The binder covers a patch of a bacterial plasmid stabilization system protein formed by the target's first strand and the two helices that follow it. The patch has a hydrophobic middle and a rim rich in lysines.

Target sequence: MKTIFKKSFAGDLKKRKNDSDFTQRVKEVIQEVEKAENILDITDLKKLTNENIYYRIRTGNFRIGIKIVSVESETAVVFVRALHRKDIYRKFP

Starting minibinder, 80 residues long: EEEEEFDDNDEGFQKVNRGMSEAIREIVNKKKSSKELEKILKKLLKELKKAVKKSEHPDELLEFMETIVPLILEMLKNNQ

All structures and effects on binding here are a prediction model's estimates, and none is measured. Every replacement is in the binder, and each mutant is built on, and compared with, the best design so far.

Problem: Binder Glu5 forms a salt bridge with target Lys6, Thr67 rests on target Ala10 and Leu13, and Met75 lies against target Lys27, Ile30 and Gln31. On a budget that covers only improvements, does Glu5Asp/Thr67Val/Met75Tyr qualify?

Solution: It doesn't; predicted binding drops sharply. Asp5 loses the salt bridge, Val67 shifts to target Lys14, and Tyr75 only grazes target Lys27. A rigid ring may fit poorly where methionine can bend, though the three effects can't be separated.

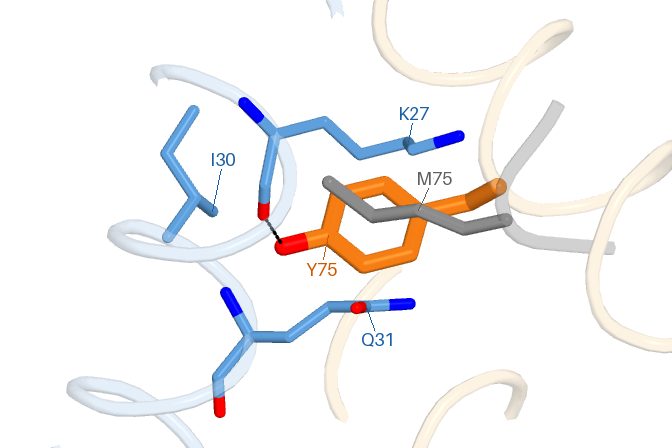
Met75Tyr beside target Lys27, Ile30 and Gln31, with the old side chain gray, the new one orange and target residues blue. Dashes in these pictures mark polar contacts in a single prediction; the discussion ignores those that don't recur across predictions.

Problem: Binder Asp8 pairs with target Lys6, Ser21 hydrogen-bonds to target Thr3, and Phe6 has no steady partner. Gain, loss or no change from Phe6Tyr/Asp8Asn/Ser21Val?

Solution: A large predicted loss. The mutant can't be placed reliably, so its contacts are unknown. Removing a charge and a hydroxyl plausibly weakens the hold around the target's strand.

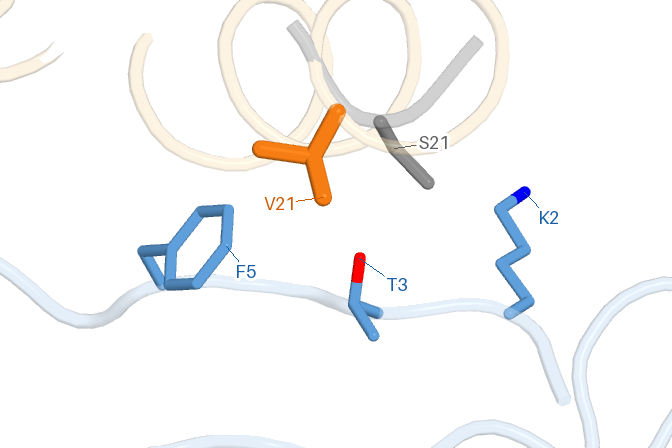
Ser21Val, overlaid on the earlier design's pose, near target Lys2, Thr3 and Phe5.

Problem: Binder Phe13 leans on target Lys6, Val28 on target Gln31, Glu34 and Lys35, and Met75 on the stretch around target Ile30. Verdict on Phe13Tyr/Val28Ile/Met75Asn?

Solution: Strongly detrimental in the prediction, with no trustworthy arrangement of the complex. One suspect is Asn75, a short polar side chain in place of a long, greasy one.

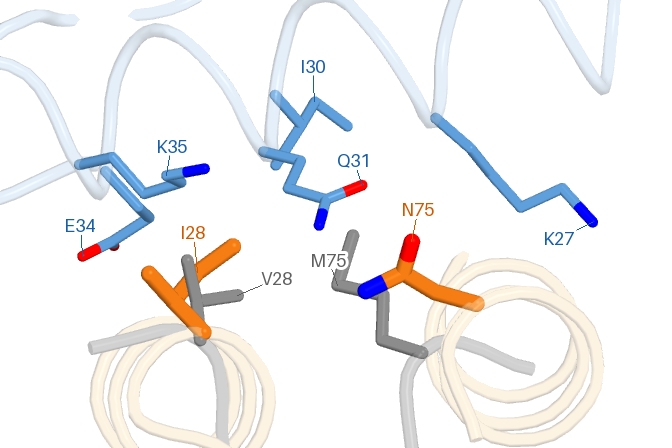
Val28Ile and Met75Asn with target Lys27, Ile30, Gln31, Glu34 and Lys35.

Problem: Binder Arg25 bridges to the target's Glu34 and Glu74, Asn29 brushes that same Glu34, and Phe64 covers target Phe5, Lys7 and Ala10. Does Arg25His/Asn29Leu/Phe64Tyr favor or disfavor binding?

Solution: It disfavors modelled binding. Tyr64 keeps the packing and adds a hydrogen bond to the backbone of target Phe5, while Leu29 meets target Lys35. His25, however, manages only a hydrogen bond to target Glu34. The lost salt bridges and looser contacts elsewhere may outweigh the additions.

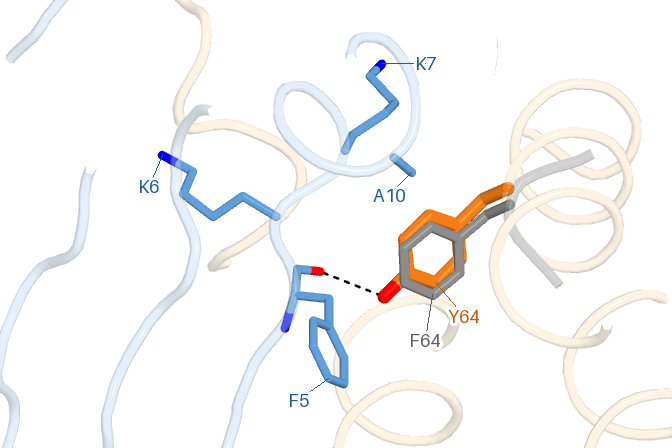
Phe64Tyr among target Phe5, Lys6, Lys7 and Ala10.

Problem: Binder Asn29 skims target Glu34, and Phe64 sits over target Phe5, Lys7 and Ala10. Does Asn29Ser/Phe64Met tighten or loosen the computed complex?

Solution: Neither; predicted binding is about the same, and the starting design stays. Ser29 makes no lasting contact, and Met64 covers the same residues as the ring, suggesting that hydrophobic bulk matters more here than aromaticity.

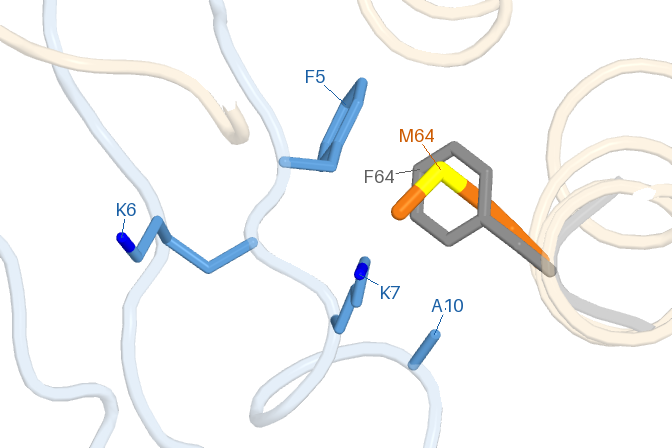
Phe64Met among target Phe5, Lys6, Lys7 and Ala10.

Problem: Binder Arg25 has salt bridges to the target's Glu34 and Glu74, and binder Glu60 pairs with target Lys7. How's binding affected by Arg25Lys/Glu60Gln?

Solution: Negatively, in the model. Lys25 lies against target Glu34 without a salt bridge, and Gln60 lets go of the target. Lost charge pairing is a likely cause, but either position could be responsible.

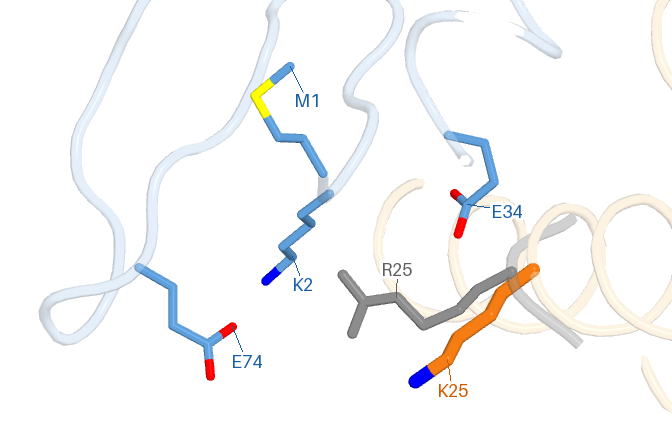
Arg25Lys near target Met1, Lys2, Glu34 and Glu74.

Problem: Binder Asp7 hydrogen-bonds to the backbone of target Lys7, and Ser21 to the backbone and side chain of target Thr3. If only better binders are worth paying for, does Asp7Asn/Ser21His qualify?

Solution: It qualifies; predicted binding goes up, making this the best design so far. His21 keeps the backbone bond, rests on target Lys2 and hydrogen-bonds to target Glu34. Binder Met20 also settles onto target Phe5. Histidine's reach from strand to helix may explain a gain that comes even as binder Asn7 disengages and Arg25 loses its salt bridges.

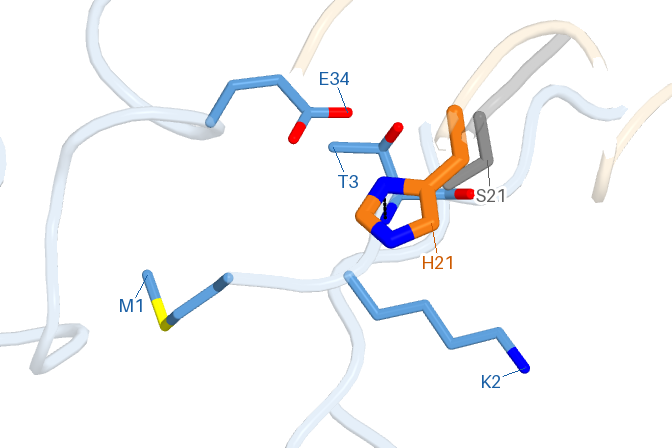
Ser21His with target Met1, Lys2, Thr3 and Glu34.

Problem: Binder Glu4 has no steady contact, Glu63 pairs with target Lys14, and Leu71 hovers at target Leu13, Thr23, Lys27 and Ile30. Gain, loss or no change from Glu4Val/Glu63Trp/Leu71Glu?

Solution: A heavy computed loss, and the model finds no convincing placement. Trp63 can't form the salt bridge, and Glu71 would bring a charge to a largely hydrophobic patch. Either could be costly.

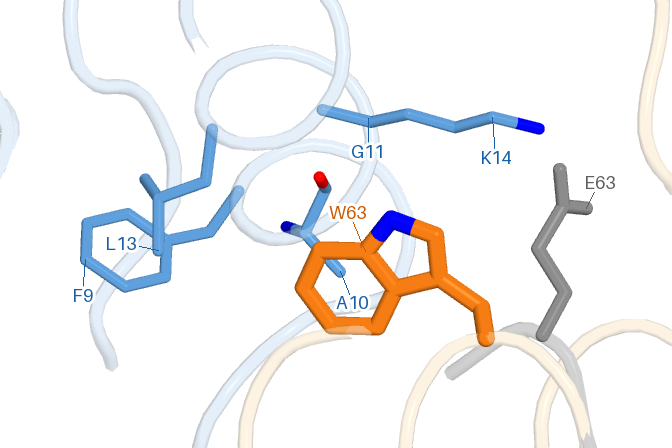
Glu63Trp, overlaid on the earlier design's pose, near target Ala10, Leu13 and Lys14.

Problem: Binder Asn7 is disengaged, His21 spans target Lys2, Thr3 and Glu34, and Val28 sits against target Gln31, Glu34 and Lys35. Verdict on Asn7Glu/His21Ser/Val28Ser?

Solution: Highly detrimental to expected binding. Glu7 gains a salt bridge to target Lys6 and a bond to the backbone of target Lys7. But Ser21 holds only the backbone of target Thr3, and Ser28 hardly reaches the helix. Both serines are probably too small to cover what their predecessors do.

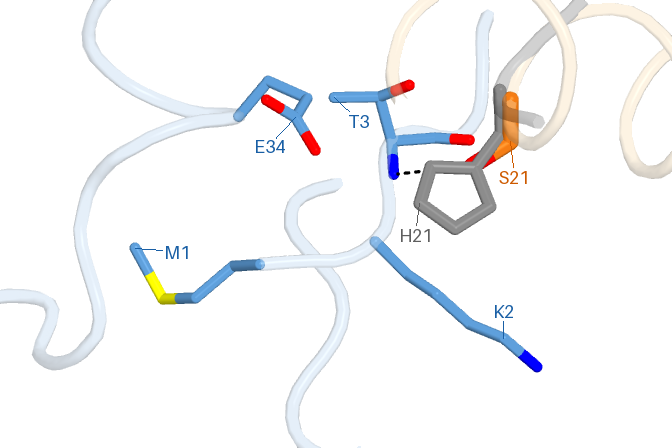
His21Ser with target Met1, Lys2, Thr3 and Glu34.

Problem: Binder Asn7 lacks a partner, Asp8 pairs with target Lys6, and Asn78 just reaches target Lys27. Does Asn7Ser/Asp8Glu/Asn78Asp favor or disfavor binding?

Solution: It favors predicted binding and becomes the best design so far. Ser7 grazes target Lys7, while the longer Glu8 keeps its salt bridge, lies along that Lys7 and bonds to its backbone. Asp78 forms a salt bridge with target Lys27. Well-placed acids seem to suit the lysine-rich rim, though neither earns the credit alone.

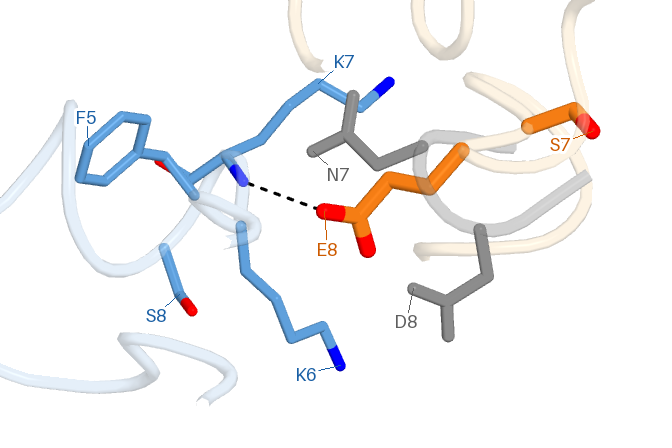
Asp8Glu and Asn7Ser beside target Phe5, Lys6, Lys7 and Ser8.

Problem: Binder His21 links target Lys2, Thr3 and Glu34, Val28 meets target Gln31 and Lys35, and Leu71 lightly touches both target helices. Does His21Asp/Val28Ser/Leu71Phe tighten or loosen the complex?

Solution: It loosens the modelled complex. Phe71 presses against target Leu13, Thr23, Val26, Lys27 and Ile30, but Ser28 loses target Gln31, and Asp21 puts a negative charge beside target Glu34. Repulsion there plausibly contributes.

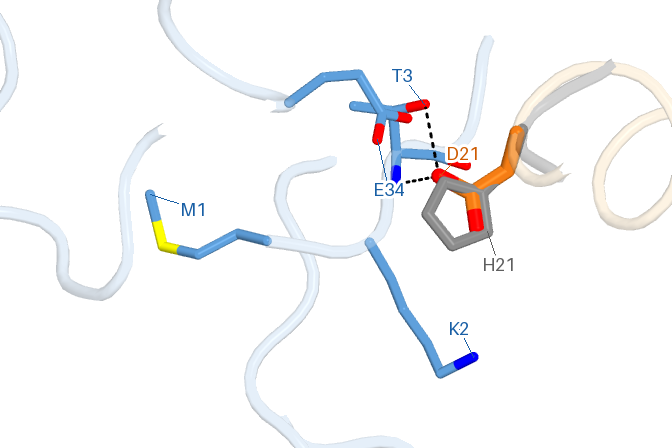
His21Asp with target Met1, Lys2, Thr3 and Glu34.

Problem: Binder Glu2 and Met65 make no steady target contact, while Thr67 rests on target Ala10 and Leu13. How's binding affected by Glu2Asp/Met65Ile/Thr67Ile?

Solution: Positively, by prediction, and all three replacements join the best design so far. Ile67 keeps threonine's contacts and extends to target Lys14. A larger nonpolar side chain likely suits this face of the helix. Asp2 and Ile65 stay off the target, though indirect effects are possible.

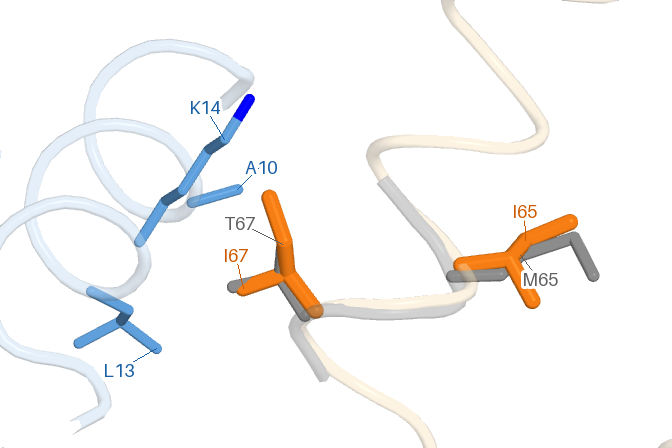
Thr67Ile and Met65Ile with target Ala10, Leu13 and Lys14.

Problem: Binder Ile27 has no regular partner, and Leu71 skims target Leu13, Thr23, Val26, Lys27 and Ile30. With funds only for improvements, does Ile27Leu/Leu71Phe qualify?

Solution: It doesn't; computed binding goes down. Leu27 brushes target Gln31, and Phe71 makes fuller contact with target Leu13, Thr23, Val26 and Lys27, while binder Ile67 loses that Leu13. The ring may crowd its neighbor, but the contacts don't clearly explain the decline.

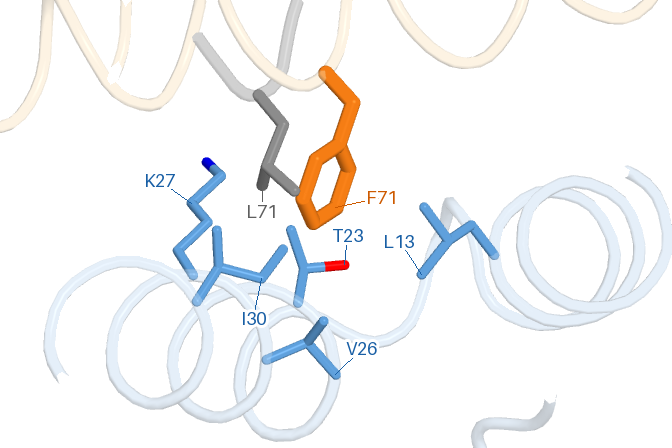
Leu71Phe facing target Leu13, Thr23, Val26, Lys27 and Ile30.

Problem: Binder Glu8 now simply lies against target Lys7, Val28 against target Gln31 and Lys35, and Phe64 against target Phe5, Lys7 and Ala10. Gain, loss or no change from Glu8Val/Val28Lys/Phe64Met?

Solution: A large loss in the model. Val8 and Lys28 make no steady contact, and binder Met64 and Phe13 both lose target Lys7. Since Met64 is tolerated in an earlier mutant, suspicion falls more on the other replacements, particularly a positive charge introduced near target Lys35.

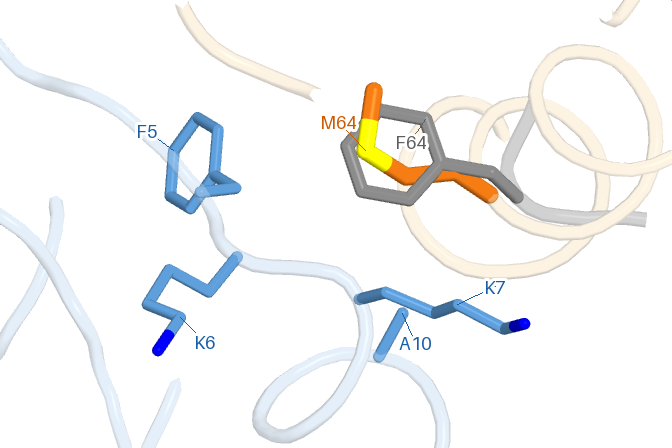
Phe64Met beside target Phe5, Lys6, Lys7 and Ala10.

Problem: Binder Ile68 touches target Phe5, while binder Lys15 and Leu76 stay clear of the interface. Verdict on Lys15Ile/Ile68Met/Leu76Ile?

Solution: Roughly neutral for predicted binding, so nothing is carried forward. Ile15 and Ile76 remain unengaged, and Met68 spreads across target Phe5, Phe9, Ala10 and Leu13. Meanwhile binder Ile67 loses target Leu13, and binder Asn79 loses its hydrogen bond to target Gln31, so the changes may cancel.

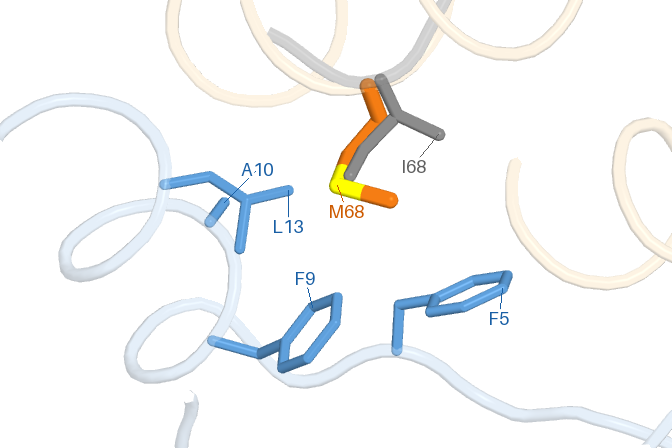
Ile68Met with target Phe5, Phe9, Ala10 and Leu13.

Problem: Binder Glu8 leans on target Lys7, Leu71 grazes both target helices, and the binder's own Glu74 pairs with target Lys27. Does Glu8Met/Leu71Ile/Glu74Ala favor or disfavor binding?

Solution: It does neither appreciably in the prediction, and the best design so far stands. Met8 disengages and Ala74 gives up the salt bridge, but Ile71 settles against target Leu13 and Lys27. That packing may compensate, and binder Asp78 is still there to pair with the lysine.

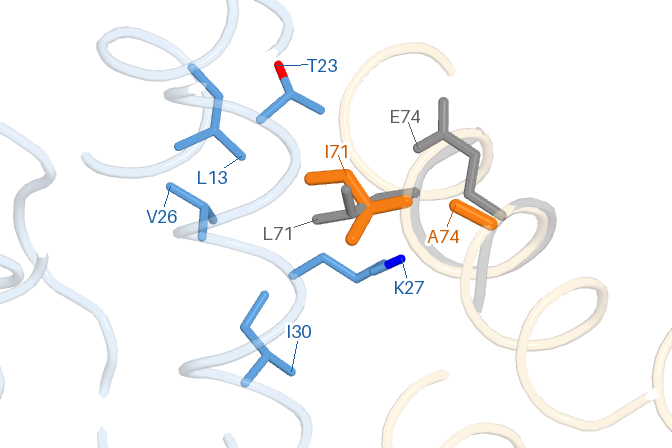
Leu71Ile and Glu74Ala facing target Leu13, Thr23, Val26, Lys27 and Ile30.

The overall best design differs from the start by Glu2Asp/Asp7Ser/Asp8Glu/Ser21His/Met65Ile/Thr67Ile/Asn78Asp. It is predicted to bind far better, with a confidently modelled interface.

Final sequence: EDEEEFSENDEGFQKVNRGMHEAIREIVNKKKSSKELEKILKKLLKELKKAVKKSEHPDELLEFIEIIVPLILEMLKDNQ

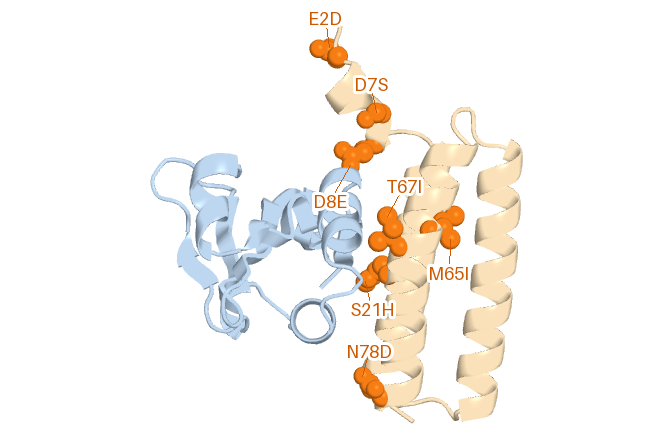
The final complex, with the target pale blue, the binder pale orange and side chains that differ from the start as orange spheres.

For this target, the predictions favor a hydrophobic center of well-fitted side chains. Binder Met20, Ile24, Phe64 and Ile68 gather around target Phe5, and Ile67 covers target Ala10, Leu13 and Lys14. Binder Val28 and Met75 follow the target helix from Lys27 to Lys35. Methionine at binder position 64 or 68 and isoleucine at 71 can be tolerated, without evident benefit.

Around that center, they favor polar partners with suitable reach and charge. Binder Asn17 bonds to the backbone of the target's strand, and His21 spans target Lys2 and Glu34. Acids meet the lysines: binder Glu60 pairs with target Lys7, Glu63 with target Lys14, and binder Glu74 and Asp78 with target Lys27.

The warnings are less certain, because every mutant carries several replacements. Still, the predictions argue against an acid at binder position 21, serine or lysine at 28, glutamate or phenylalanine at 71, tyrosine or asparagine at 75, and giving up the acids at 60 and 63.